User: The target is a bacterial anti-sigma factor antagonist, and the binder is a 63-residue minibinder.

Target sequence: MNIEFEEIDGIIVATLFGELDGRTAPLVQDQLLALPRLGGKVLLDMSGVGYISSAGLRALLMLYRQMVADNGRVALVGLTESIRDVMSVTGFLEFFNDYGTLPEGLAALRADDDQ

Starting binder: LFDYLAARLRRLQSKLGRTIDAYDASSGGARSERLDARVERLLDEYFATVELVIQMYYAWRNQ

Structure prediction before any mutation:
């Protein structure tokens, strides 16, 4: 599991690669929560994620809760059919807006990011 | 059975949301600690149920 960060137009893009499971989720959570002030905008590119467990979903929820507490926003990009199915049946799509491609996610968050 | 577990997740999600909102509205102190402990117990129950749903989904899909 790798995570890469970049900033595009004031939006932090976190790109996840591999499996988000009980072994990797704590490391990903630590890296995501270590971002300076989660009051901005974060876009999670999950197009490289082929598996998610309950531990992985817990890490995503912790990020969501911290960003809401800081008045930030997080959205998802590139969910595979399998990951979308898992998040849909578990009710996790209620917490996140998701988009098919990175440009779509950036465009959606960019409308609120011209400060 | 999927329908039953999905309904249980929705009920737990609603309960979690209300408890988390109360915690976020608290300004610290002993009440925040009690609410935090309750949130943690609800999260454990919620994610135990989520794990069952995930395991059933993958077992079903791979048949």
């Amino acid at each position: 599991m790798n995570i890469e960060f970049e900033e595009i137009d004031g939006i932090i893009v976190a790109t996840l690669f591999g499996e988000l499971d009980g072994r990797t989720a704590p490391l990903v959570q630590d890296q995501l929560l270590a971002l300076p002030r989660l009051g901005g905008k974060v876009l999670l590119d999950m197009s490289g994620v082929g598996y998610i467990s309950s531990a992985g979903l817990r890490a995503l929820l912790m990020l969501y809760r911290q960003m809401v507490a800081d008045n930030g926003r997080v959205a998802l990009v590139g969910l595979t059919e399998s990951i979308r199915d898992v998040m849909s049946v578990t009710g996790f799509l209620e917490f996140f807006n998701d988009y098919g491609t990175l440009p779509e996610g950036l465009a959606a968050l960019r409308a609120d990011d011209d400060q | 059975l999927f329908d039953y577990l999905a309904a249980r997740l929705r009920r737990l999600q609603s309960k979690l949301g209300r408890t988390i909102d109360a915690y976020d509205a608290s300004s610290g102190g002993a009440r925040s600690e009690r609410l935090d402990a309750r949130v943690e117990r609800l999260l454990d129950e919620y994610f135990a149920t989520v794990e069952l749903v995930i395991q059933m989904y993958y077992a079903w899909r791979n048949q």

What is the site like?

Model: It is a largely helical surface. The binder's second helix lies across a hydrophobic patch, including target L57, L61, V86 and F92, bordered by the target's charged R58 and D85. All structures and effects on binding described here come from computation, not measurement. Each step is compared with the baseline, the best design so far, and its substitutions carry forward only if it ranks better.

User: What does L43→E do?

Model: It is predicted to boost binding greatly and becomes the baseline. In helix 2, the leucine rested against target M62. The glutamate instead forms salt bridges with target R58 and R65 and touches target L61, while helix 1 gains contacts with target V89, E94 and F95. An acid appears to suit this arginine-lined edge.

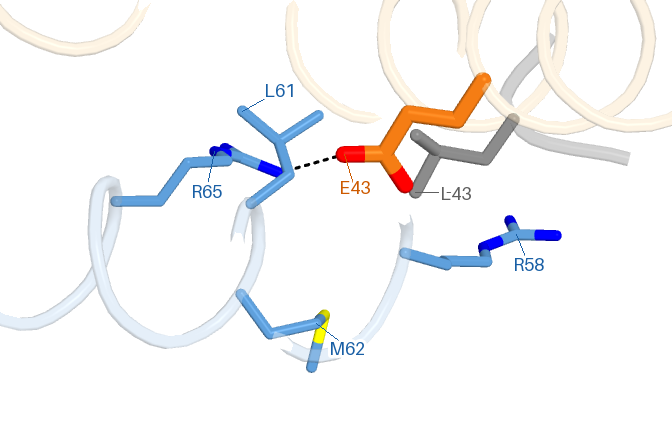
L43→E near target R58, L61, M62 and R65, with the old side chain gray, the new one orange and target residues blue. Only one of the repeated predictions is pictured each time, with dashes for its possible hydrogen bonds; the text follows the consensus of the predictions, so the two can differ.

User: How about L9→Y?

Model: That ranks far worse. This helix 1 residue leaves target T90 for F95, and binder Q13, L16 and I20 lose contacts with target E94, F95 and R65, respectively. The bulky ring may shift how the helix sits.

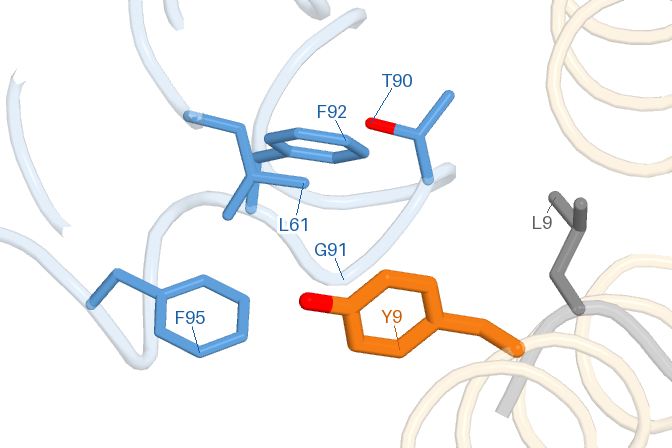
L9→Y, with the old binder overlaid on the new pose, near target T90, F92 and F95.

User: And I20→T?

Model: The variant is expected to be a much weaker binder. The isoleucine in helix 1 leaned on target R65, whereas threonine finds no lasting partner, and contacts with target V89, T90 and E94 also go. Arginine has a hydrocarbon stem, which a smaller side chain probably covers less well.

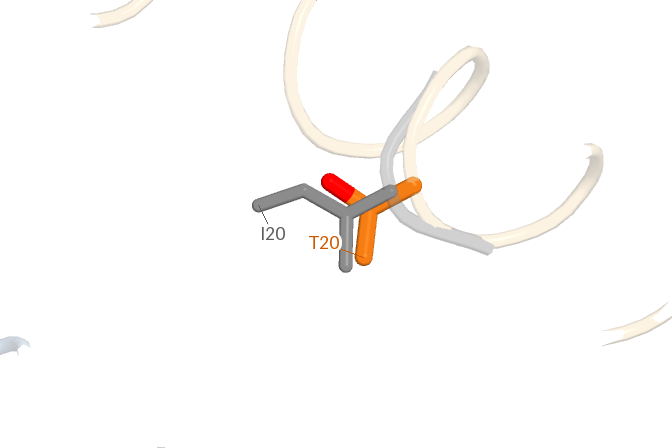
I20→T, with the old binder overlaid on the new pose and no target residue close enough to draw.

User: What happens with D24→V + F47→A?

Model: Together they are predicted to diminish binding sharply. In helix 1, D24 only grazed target V68, and valine now meets target V68 and A69. But in helix 2, F47 nestled among target L57, R58, L61 and F92, and alanine hardly reaches the surface. Emptying that pocket is the likely cost, though the two effects are not separated.

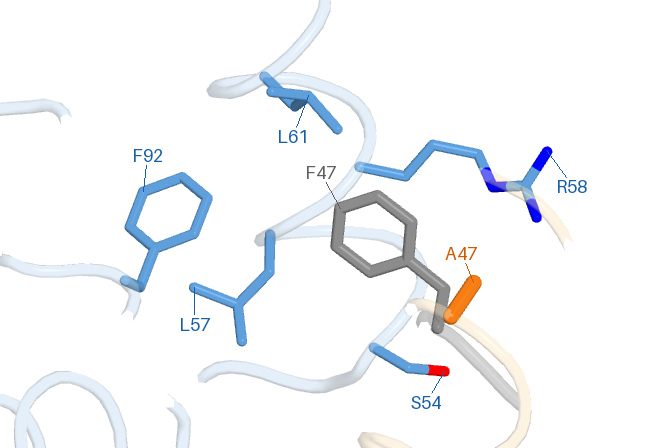
F47→A among target S54, L57, R58, L61 and F92.

User: What does L9→M give?

Model: A design predicted to bind more weakly. Methionine touches target T90 just as leucine did, so the contacts do not explain the drop.

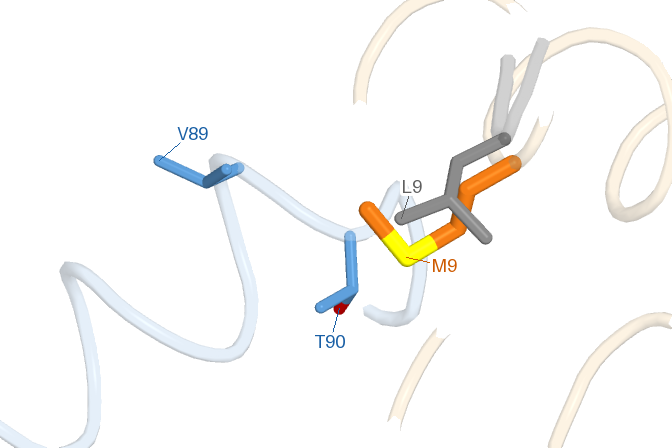
L9→M beside target V89 and T90.

User: How does L9→F + F47→N fare?

Model: It ranks far worse. The binder cannot be placed reliably, so its new contacts are unknown. Plausibly, a ring crowds the spot beside target T90, or a small polar amide replaces phenylalanine poorly among target L57, L61 and F92, or both.

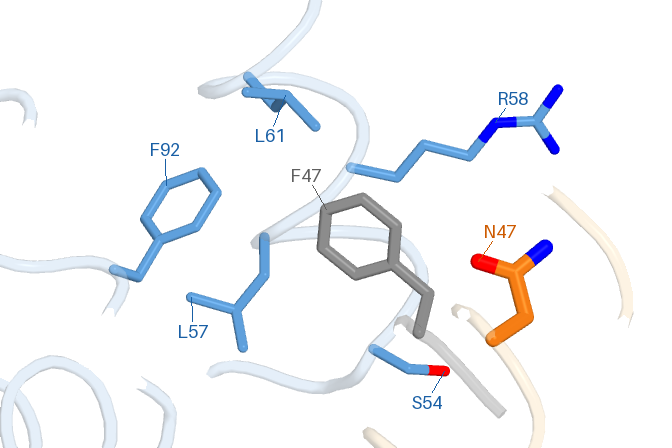
F47→N with target S54, L57, R58, L61 and F92.

User: What about L16→Y + V50→L?

Model: Much weaker binding is predicted. Binder residue 16, in helix 1, moves from target F95 to L61. Binder residue 50, in helix 2, keeps target S54 and T90 and adds L57. Meanwhile, binder D44 loses its salt bridge to target R58, and binder Y46 its hydrogen bond to the target T90 backbone. The added bulk may push these polar partners out of alignment.

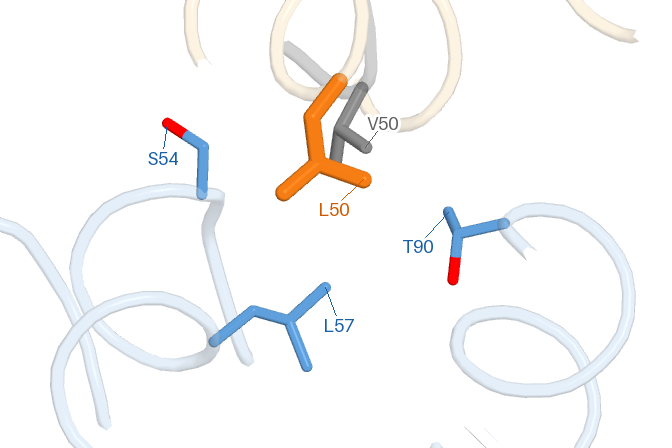
V50→L near target S54, L57 and T90.

User: And I20→V + F47→W?

Model: This is expected to be a far weaker binder. Tryptophan fills the same pocket as phenylalanine but lacks its backbone hydrogen bond to target S54. Valine, like threonine earlier, loses hold of target R65, and helix 1 gives up contacts with target E94 and F95. Shortening residue 20 may matter as much as enlarging the ring.

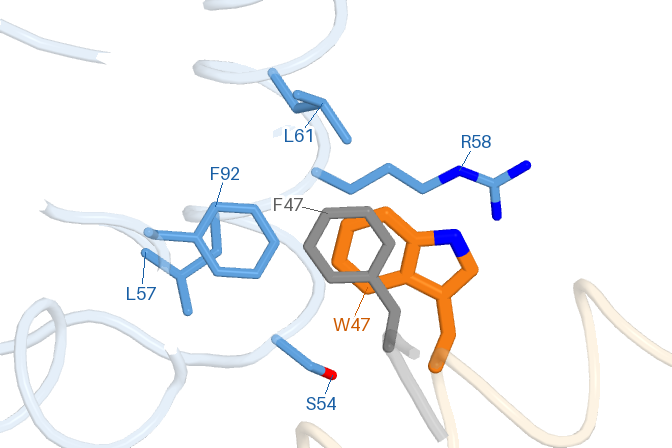
F47→W among target S54, L57, R58, L61 and F92.

User: What comes of D24→N + V50→A?

Model: The pair is predicted to bind more tightly, and both substitutions enter the baseline. Asparagine skims target V68, as aspartate did. Alanine only brushes target S54 and T90, where valine made fuller contact, but binder F47 and I54 now reach target S54, and I54 also reaches target T90. A smaller residue 50 may let its neighbours settle closer, although neither substitution is tested alone.

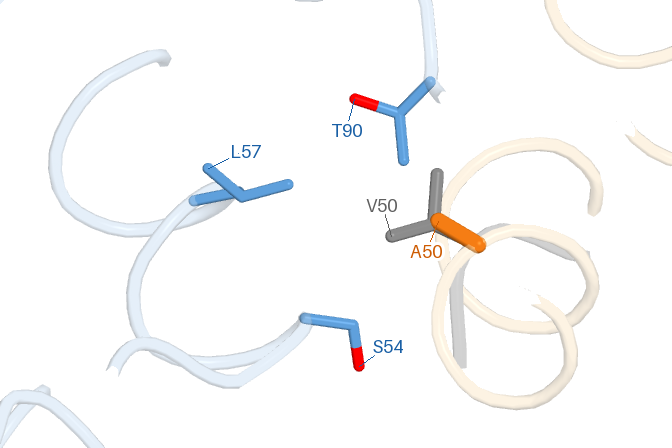
V50→A near target S54, L57 and T90.

User: How does L9→Y + D44→N compare?

Model: It ranks far below the new baseline. Tyrosine stays against target T90 this time, while in helix 2 the salt bridge from D44 to target R58 becomes a hydrogen bond from neutral asparagine. Binder F47 slips off target S54, and binder I54 off target T90. Tyrosine was already unfavourable alone, so the cost of the lost charge is uncertain.

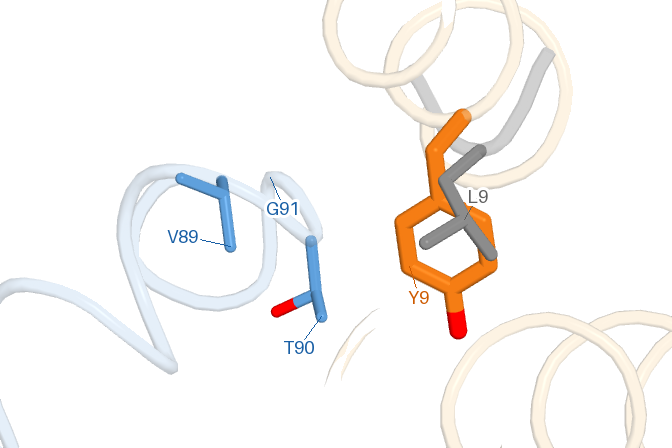
L9→Y beside target V89, T90 and G91.

User: What about Q13→T + R61→N?

Model: This step is predicted to diminish binding. In helix 1, threonine keeps glutamine's contacts with target E94 and F95 and adds G91. Near the end of helix 2, binder R61 touched target S82 and paired with target D85, but the shorter, neutral asparagine holds neither. Binder E43 also loses its bridge to target R58. The lost charge pairing is a likely cause.

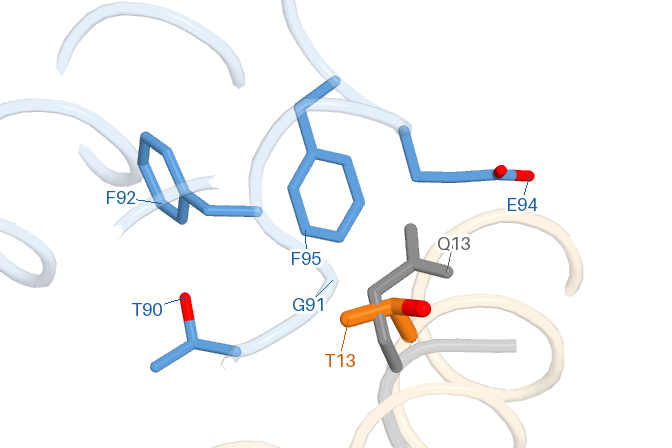
Q13→T near target G91, E94 and F95.

User: And L16→F + F47→I?

Model: The result is expected to be a weaker binder. Binder residue 16 keeps target F95 and adds L61, and isoleucine meets the same target residues as F47 did: S54, L57, R58 and L61. Despite some gains elsewhere, binder E43 loses its bridge to target R65, and binder I54 leaves target T90. Shape seems to count here as well as hydrophobicity.

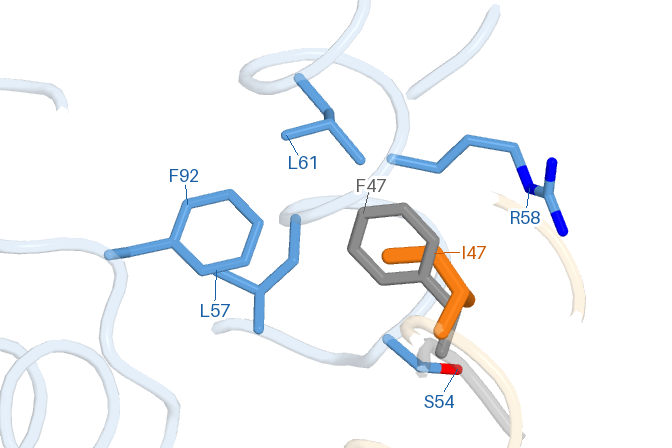
F47→I among target S54, L57, R58, L61 and F92.

User: What does I54→A do?

Model: It ranks worse. This helix 2 isoleucine spanned target S53, S54, V86 and T90, while alanine scarcely reaches V86. Binder A50 gains contact with target T90, but that apparently cannot replace the lost nonpolar surface.

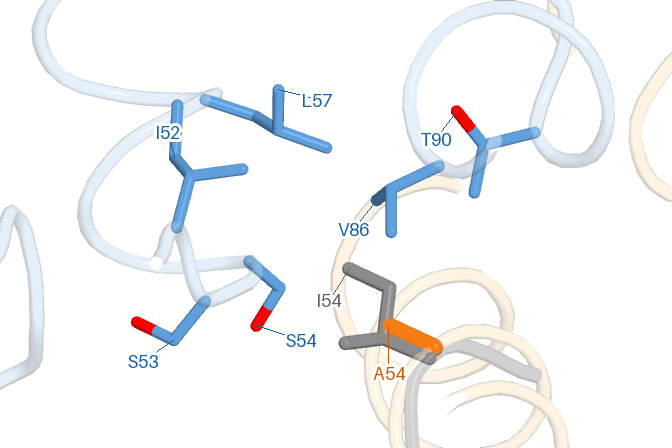
I54→A near target S53, S54, V86 and T90.

User: How about L16→E + E51→R?

Model: That design is predicted to bind much more weakly. Binder residue 16 trades its hydrophobic contact with target F95 for a salt bridge to target R65. In helix 2, E51 hydrogen-bonded to the side chain and backbone of target S54, which arginine merely grazes. Binder E43 also loses its bridge to target R58. The new charge pair seems not to repay these losses.

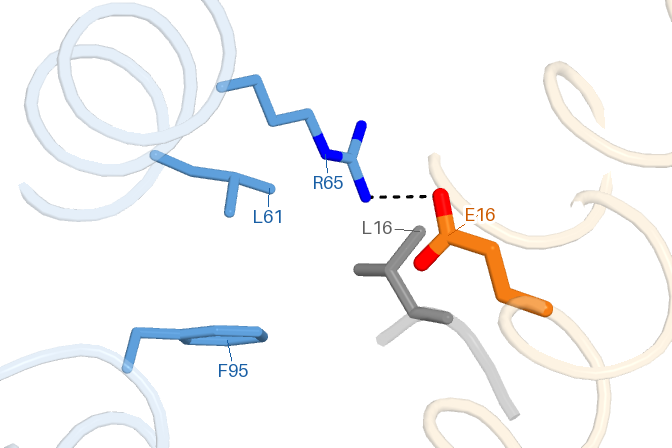
L16→E near target L61, R65 and F95.

User: What happens with L9→A + D36→L?

Model: It is expected to be a stronger binder and becomes the baseline. Alanine still touches target T90, and neighbouring binder R10 now lies against target V89 and T90, hydrogen-bonding to the V89 backbone. In helix 2, residue 36 gives up a salt bridge with target R65 for a glancing contact, and binder F2 and I54 lose target V89 and T90, respectively. A small residue 9 may make room for R10, which fits the poorer results with larger ones, but D36→L could also contribute.

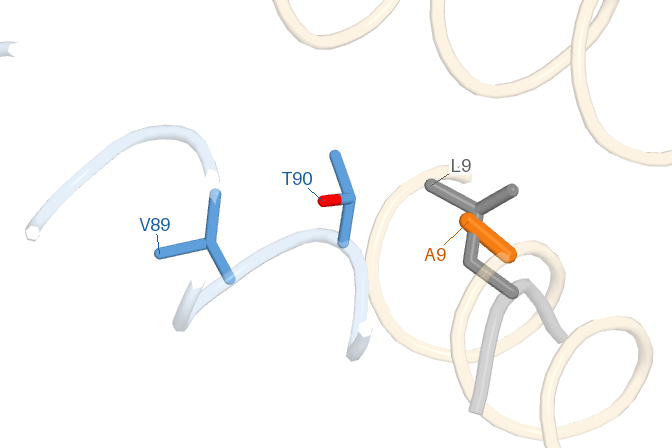
L9→A beside target V89 and T90.

User: And V39→W?

Model: It is predicted to diminish binding. Tryptophan in helix 2 lies against target R65, which valine hardly reached. However, binder Y46 loses a hydrogen bond to target T90 and its contact with target F92, and binder R61 loses its bridge to target E81. The large ring may tilt the helix at the expense of contacts farther along.

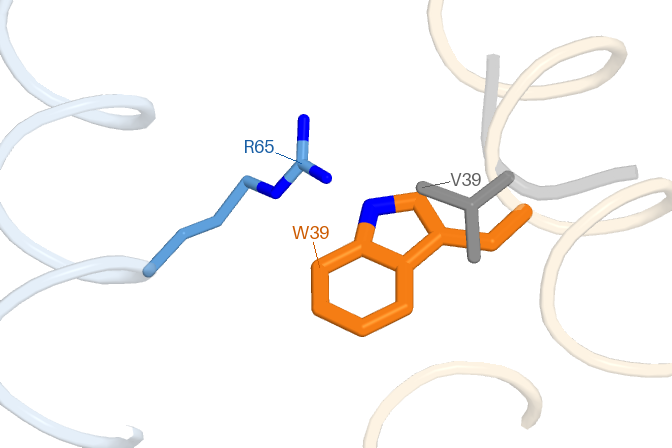
V39→W beside target R65.

User: Which design ranks best overall?

Model: The one carrying L9→A + D24→N + D36→L + L43→E + V50→A. It ranks far better than the start, and its interface is predicted with confidence.

Its sequence: LFDYLAARARRLQSKLGRTIDAYNASSGGARSERLLARVERLEDEYFATAELVIQMYYAWRNQ

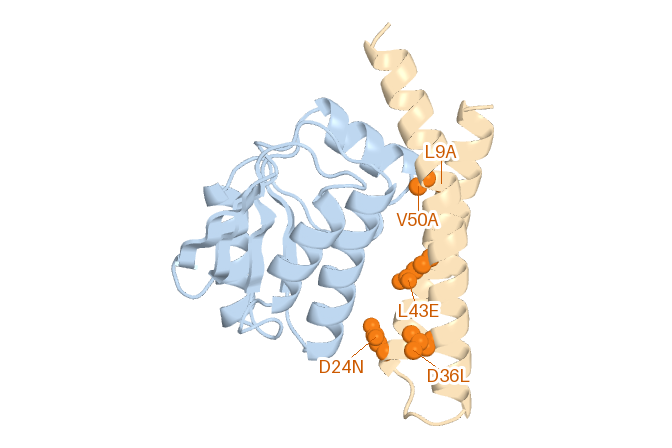
The whole final complex, with the target pale blue, the binder pale orange and side chains that differ from the start as orange spheres.

User: What does this target want from a binder?

Model: The predictions favour a closely fitted hydrophobic centre on helix 2, with binder F47 against target L57, R58 and L61, and binder I54 over target S54 and V86. Every design replacing F47 ranks lower, although each carries another substitution. Binder Y46, Y57 and Y58 add ring contacts and hydrogen bonds, but are never varied. On helix 1, the aliphatic L16 and I20 appear to suit target F95 and R65.

Around that centre, they favour complementary polar groups. The clearest case is glutamate at binder position 43, facing target R65. Paired substitutions also suggest keeping binder D44 for target R58, binder E51 for target S54, and binder R61 for target E81 and D85.

Near target T90, they lean toward alanine at binder positions 9 and 50, though each gain comes with a second substitution. They disfavour extra bulk at binder positions 9, 39 and 50, smaller side chains at 20 and 54, and local gains that cost hydrogen bonds or salt bridges elsewhere along the helices.